The binder covers a mostly helical surface of an anti-sigma factor antagonist from the Bacteroidota/Chlorobiota group, where hydrophobic side chains lie among small, polar and charged ones. It is a 93-residue minibinder that meets this target mainly through helices 1 and 5.

Target sequence: MKTRTINDGAVGIIEVKSSLINEEEIALLKDAVSDFIEQGIKRVIIDLSKVNLINSIGIGALISAYTNFSRNGGEILLSGVNKSIKNIFIITKLSTVFEIYDKTEEAINKFQLTKINKIIN

Starting binder: SDEEKEKEYRKYIIALMVLIRFFVAEVKLDGEISEEEYEEFKKRAKNSKVVKENPELRKEVESALKAIKGKDKKLDDSGKKLLKFVIELLEEQ

Computed backbone of the complex, before any changes:
């Protein structure tokens, strides 16, 4: 699992490497989330573009990450979700919980667009 | 704003209902958990403010309690993790 920041630490990015199906992978995600929260980074993109397998505990870990950031005034976006995983999110209604983007760059742009909309509104 | 807070609250309710469904699906292959795990889920769900305030979530919890049996069989690692996620969200204010 790889992490980086952009925009002078305004946005964190968590790249999940291959799958999100076991306790070790879930623990790495939890640790990455906790590290960003400790750094005061409140806007995070979870890049799933390399992920081909996710199960119920992997989805549970994503939900836990969402609530931890929301509790701390933050926001999580997902990027790179393949077609089969996206269908799972639609069927389970998690597409109403998570904002999902085809590419990480689109999720970054959404954070910029959301900031503009809040200023105007 | 109040509209944004309401939207986030609804997302939280949906997320918790999904977790409960996944937990039940994990258990329902066998249908059985330990008496301690069953009583913990039941107690936390019945005492949860978010459950008390939301009829849809109350219905989801009641369905789950009917589908699960408290026996002498402990959850496997996946089931334990799902239960931990469920309890985490049940206790959120």
């Amino acid at each position: 699992m790889k992490t980086r920041t952009i925009n002078d630490g305004a946005v964190g990015i968590i790249e999940v490497k291959s799958s999100l199906i076991n306790e070790e992978e879930i623990a790495l995600l939890k640790d990455a989330v906790s590290d960003f929260i400790e750094q005061g980074i409140k806007r995070v993109i979870i890049d799933l573009s390399k992920v081909n397998l996710i199960n119920s505990i992997g989805i549970g870990a994503l939900i836990s990450a969402y609530t931890n950031f929301s509790r701390n005034g933050g926001e999580i976006l997902l990027s790179g979700v393949n077609k089969s995983i996206k269908n799972i999110f639609i069927i389970t209604k998690l597409s109403t919980v998570f904002e999902i983007y085809d590419k990480t760059e689109e999720a970054i742009n959404k954070f910029q667009l959301t900031k503009i909309n809040k200023i105007i509104n | 704003s109040d509209e944004e807070k309401e939207k986030e609250y609804r997302k939280y309710i949906i997320a918790l209902m999904v977790l409960i469904r996944f937990f039940v699906a994990e258990v329902k292959l066998d249908g059985e958990i330990s008496e301690e795990e069953y009583e913990e889920f039941k107690k936390r769900a019945k005492n949860s403010k978010v459950v008390k305030e939301n009829p849809e979530l109350r219905k989801e919890v009641e369905s789950a309690l009917k589908a699960i049996k408290g026996k002498d069989k402990k959850l496997d690692d996946s089931g334990k993790k799902l239960l931990k996620f469920v309890i985490e969200l049940l206790e959120e204010q």

All structures and outcomes here are computed predictions, untested by experiment. Each variant is made from the baseline, the best design so far, and its mutations carry forward only if it improves on that design.

## Variant 1

Mutating binder glutamate 92 to methionine appears to raise predicted affinity. This loop residue gives up a salt bridge with target Arg71 but still rests against it, and now reaches target Thr67, probably suiting a flexible nonpolar chain. Nearby, binder Glu88 gains a hydrogen bond to target Asn68. This becomes the baseline.

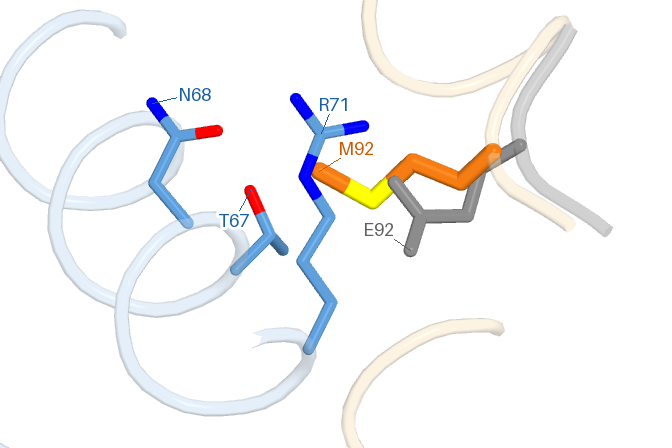
Glutamate 92 (gray) to methionine (orange), with target Thr67, Asn68 and Arg71 (blue). Dashes in these pictures mark polar contacts in a single prediction; some don't hold up in repeat predictions, and the text doesn't count them.

## Variant 2

Compared with the baseline, phenylalanine 85 to valine produces far looser predicted binding. The ring on helix 5 covers target Ile57, Gly60, Ala61 and Ser64, whereas valine only grazes Gly60 and Ser64. These mostly small residues seem to leave a space that valine cannot fill.

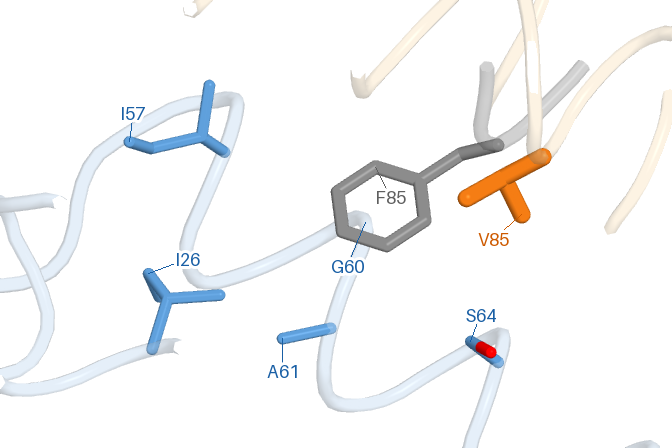
Phenylalanine 85 to valine, with target Ile57, Gly60, Ala61 and Ser64.

## Variant 3

The isoleucine 14 to valine variant shows essentially unchanged predicted binding. The shorter helix 1 side chain keeps target Val97 and adds Lys93, so the missing methyl group seems dispensable. Ile14 stays.

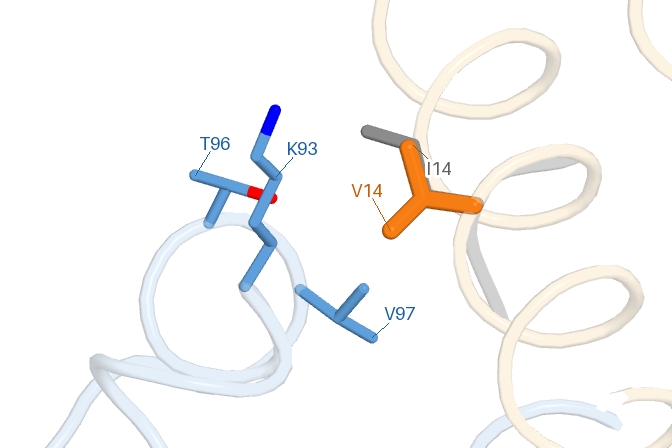
Isoleucine 14 to valine, with target Lys93, Thr96 and Val97.

## Variant 4

Alanine 15 to valine versus the baseline: a large predicted advantage to the baseline. Alanine on helix 1 sits against target Ile63, while the variant has no reliable placement. Branching next to the backbone may fit poorly here.

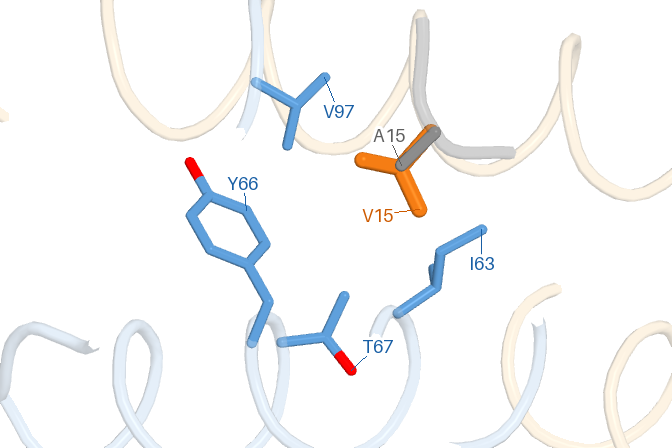
Alanine 15 to valine, with target Ile63, Tyr66 and Val97.

## Variant 5

Changing tyrosine 12 to histidine, phenylalanine 22 to tyrosine and leucine 89 to alanine is expected to leave a much weaker binder. In the baseline, Tyr12 brushes target Thr67, Leu89 leans on it, and Phe22 covers target Ser56, Ile59 and Thr92. The variant's position is uncertain, and no single mutation can be blamed.

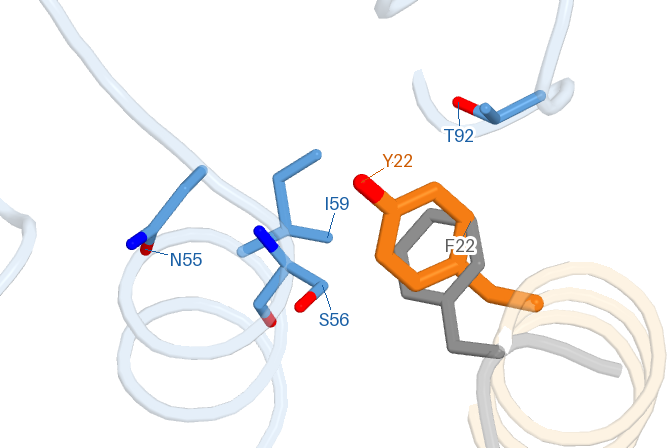
Phenylalanine 22 to tyrosine, with target Ser56, Ile59 and Thr92.

## Variant 6

Glutamate 88 to tyrosine appears to leave predicted affinity far lower. Glutamate on helix 5 hydrogen-bonds to target Ser64 and Asn68; tyrosine merely skims them, along with Thr67 and Arg71. The ring probably cannot replace a carboxylate that accepts bonds from hydroxyl and amide groups.

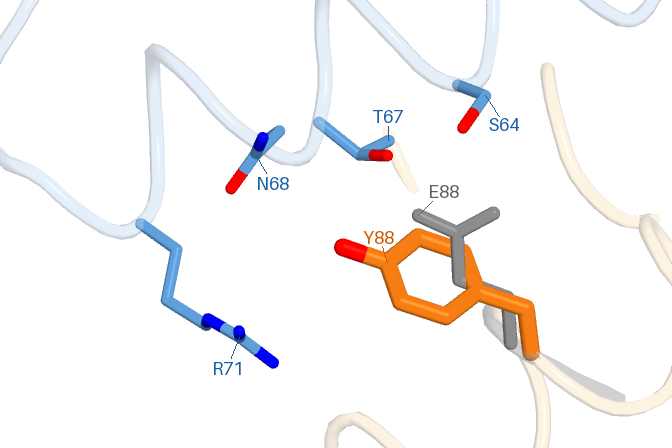
Glutamate 88 to tyrosine, with target Ser64, Thr67, Asn68 and Arg71.

## Variant 7

Against the baseline, leucine 19 to tyrosine, phenylalanine 85 to tyrosine and leucine 89 to isoleucine produce far looser modelled binding. The original residues meet target Ile63, the Gly60 patch and Thr67, respectively. Hydroxyls may suit these packed sites poorly, but without a dependable pose the cause stays open.

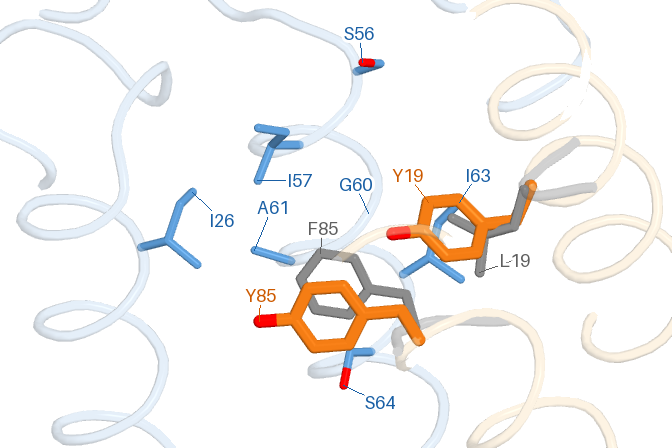
Phenylalanine 85 and leucine 19 to tyrosine, with target Gly60, Ile63 and Ser64.

## Variant 8

The variant with isoleucine 13 to leucine, leucine 19 to alanine and methionine 92 to glutamate shows greatly reduced predicted binding. Binder Ile13 has no consistent target contact, so shortening the residue facing target Ile63 and undoing the earlier gain at Thr67 are likelier causes. No trustworthy pose emerges.

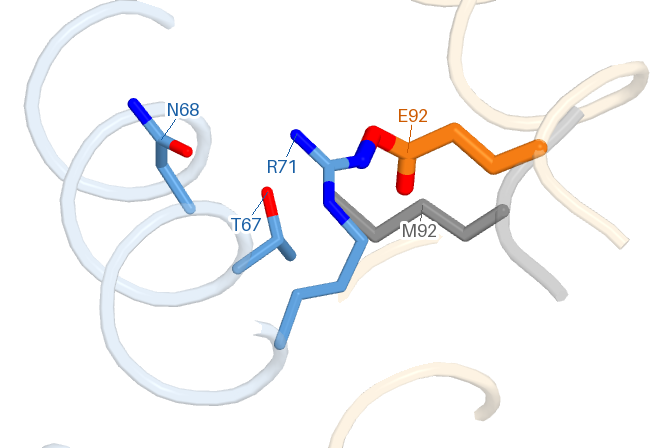
Methionine 92 to glutamate, with target Thr67, Asn68 and Arg71.

## Variant 9

Leucine 89 to phenylalanine versus the baseline: predicted binding strongly favors the baseline. The ring keeps target Thr67 and adds Ile63 and Ser64, but neighboring binder Glu88 loses its hydrogen bonds. The extra bulk may disturb polar contacts worth more than the new packing.

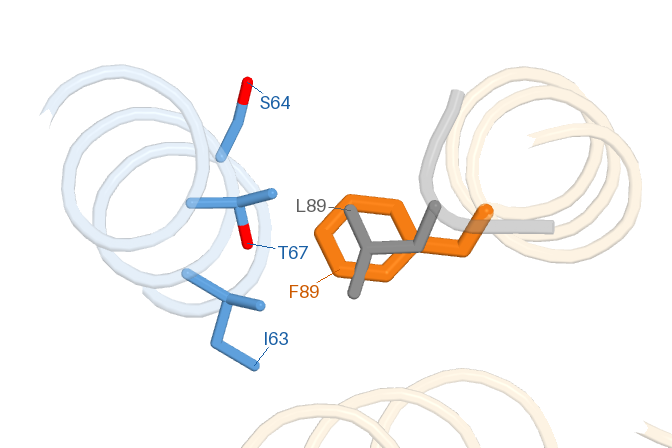
Leucine 89 to phenylalanine, with target Ile63, Ser64 and Thr67.

## Variant 10

Changing glutamate 8 to methionine, valine 18 to alanine and lysine 81 to arginine is expected to make a stronger binder. On helix 1, position 8 trades a hydrogen bond to target Tyr66 for packing against Ser70, and Ala18 retains target Leu94. On helix 5, Arg81 keeps target Ile57 and adds a salt bridge to Glu23. That charge pair plausibly helps, though no mutation is tested alone. All three enter the baseline.

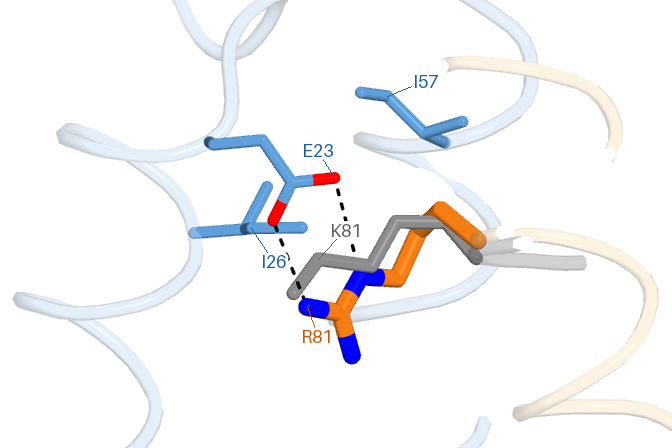
Lysine 81 to arginine, with target Glu23, Ile26 and Ile57.

## Variant 11

Phenylalanine 22 to asparagine appears to lower predicted affinity sharply. The helix 1 ring lies across target Ser56, Ile59 and Thr92, a surface that a short polar amide probably cannot cover. The variant cannot be placed reliably.

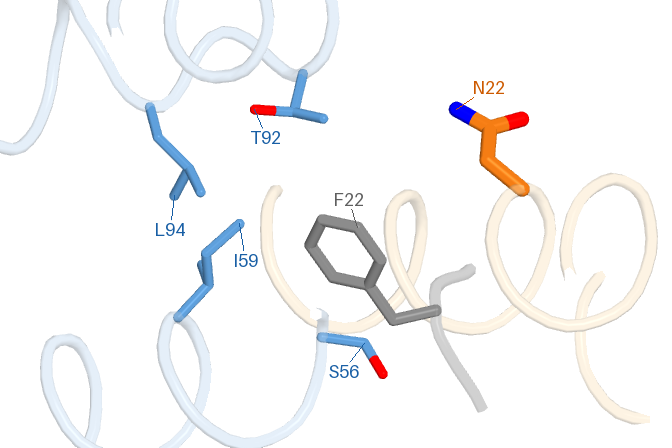
Phenylalanine 22 to asparagine, laid onto the baseline pose, with target Ser56, Ile59 and Thr92.

## Variant 12

Relative to the baseline, phenylalanine 22 to histidine produces much looser computed binding. The resulting pose is uncertain. Histidine is aromatic but smaller and more polar, suggesting that the patch around target Ile59 needs more than just a ring.

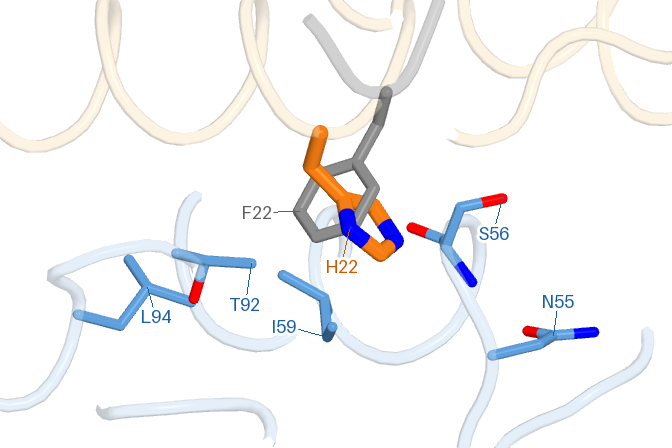
Phenylalanine 22 to histidine, with target Ser56, Ile59 and Thr92.

## Variant 13

The phenylalanine 85 to proline variant shows severely reduced predicted binding. Broad coverage around target Gly60 shrinks to glancing contact with Ser56, Ile57 and Gly60. Binder Leu19 also moves from target Ile63 to Ser56 and Ile59. Besides removing the aromatic ring, proline may distort helix 5.

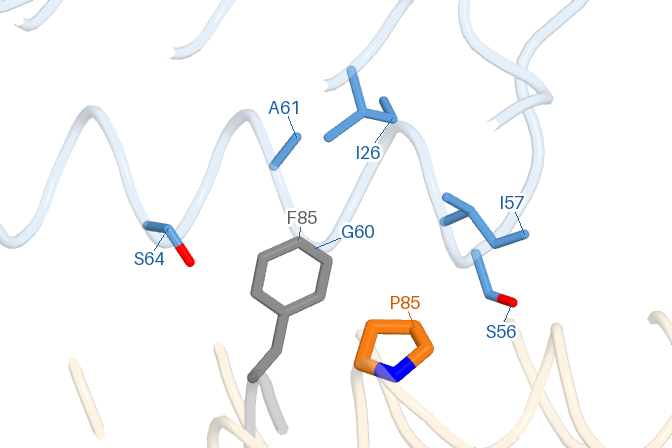
Phenylalanine 85 to proline, with target Ser56, Ile57 and Gly60.

## Variant 14

Alanine 15 to leucine, alanine 18 to valine and arginine 81 to proline versus the baseline: predicted advantage to the baseline. Leu15 adds target Tyr66 and Val97, and Val18 adds target Ile63. Pro81 touches target Glu23 but cannot form the salt bridge, and binder Met8, Lys11 and Phe85 lose some packing. These losses may outweigh the gains.

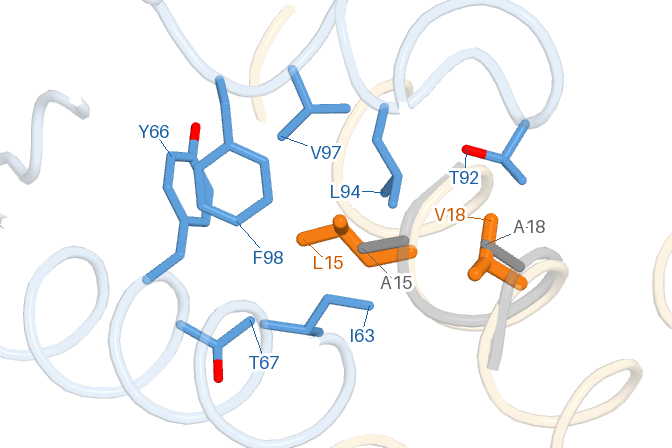
Alanine 15 to leucine and alanine 18 to valine, with target Ile63, Tyr66, Leu94 and Val97.

## Variant 15

Changing lysine 11 to aspartate is expected to leave a far weaker binder. Aspartate keeps lysine's packing against target Tyr66 and Val97 and even hydrogen-bonds to Tyr66, so local contacts do not explain the drop. The pose shifts, however, and binder Glu88 loses its bond to target Asn68.

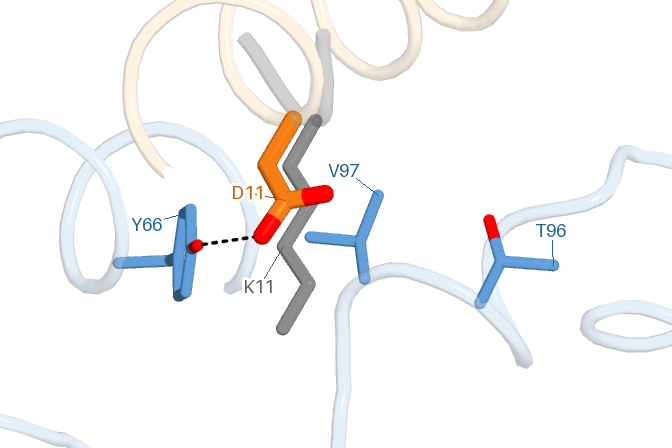
Lysine 11 to aspartate, with target Tyr66, Thr96 and Val97.

## Variant 16

Lysine 11 to aspartate, phenylalanine 22 to glutamate and serine 78 to threonine appear to leave predicted affinity far lower. No convincing pose results. Binder Ser78 only grazes target Ile57, so likelier causes are Asp11, already costly alone, and a charge replacing the ring against target Ile59.

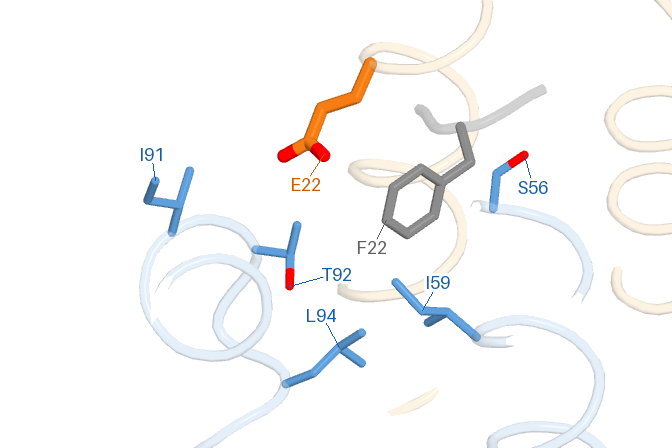
Phenylalanine 22 to glutamate, laid onto the baseline pose, with target Ser56, Ile59 and Thr92.

## Variant 17

Compared with the baseline, leucine 82 to isoleucine, phenylalanine 85 to tyrosine and glutamate 88 to proline produce far looser predicted binding. Position 82 loses target Ser56 and Ile57, and position 88 loses its hydrogen bonds. Tyr85 leaves the target's Gly60 patch and hydrogen-bonds to Glu23, which no longer pairs with binder Arg81. Together the mutations seem to unseat helix 5.

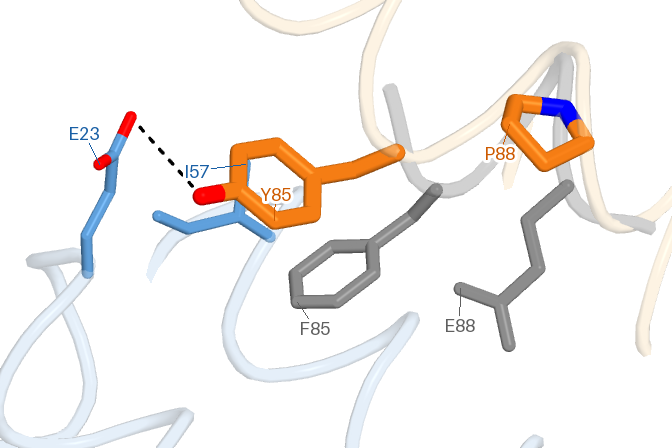
Phenylalanine 85 to tyrosine and glutamate 88 to proline, with the baseline laid onto the new pose beside target Glu23 and Ile57.

## Variant 18

The variant with methionine 8 to glutamate, alanine 15 to serine and methionine 92 to glutamate shows greatly reduced predicted binding. Glu8 regains its hydrogen bond to target Tyr66 and Glu92 its salt bridge to target Arg71, replacing the methionines' packing. Ser15 brings a hydroxyl against nonpolar target Ile63, and binder Glu88 loses its hydrogen bonds. Any of these could contribute.

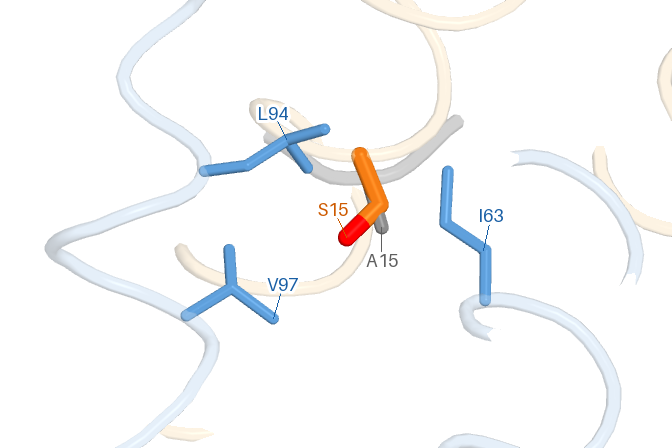
Alanine 15 to serine, with target Ile63, Leu94 and Val97.

## What this target wants

The best predicted design is variant 10, which differs from the start by Met8, Ala18, Arg81 and Met92.

Final binder: SDEEKEKMYRKYIIALMALIRFFVAEVKLDGEISEEEYEEFKKRAKNSKVVKENPELRKEVESALKAIKGKDKKLDDSGKRLLKFVIELLEMQ

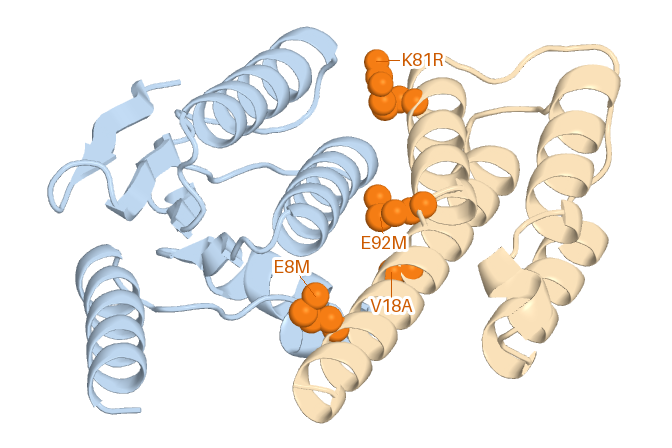
The final complex, with the target pale blue, the binder pale orange and side chains differing from the start as orange spheres.

The predictions favor phenylalanine at binder position 22, against target Ile59, and at 85, over target Gly60 and Ala61. They also favor Glu88 bonding to target Ser64 and Asn68, Leu89 and Met92 against target Thr67, Ala15 against target Ile63, and Lys11 along target Tyr66 and Val97. Support for binder Met8, Ala18, Leu19 and the Arg81 salt bridge comes only from combined mutations. Position 14 accepts isoleucine or valine.

In the binder, the predictions disfavor smaller or more polar replacements for either phenylalanine, aromatic rings at 88 or 89, valine at 15, aspartate at 11 and, apparently, proline in helix 5. Added contacts do not seem to pay when they cost the Glu88 hydrogen bonds.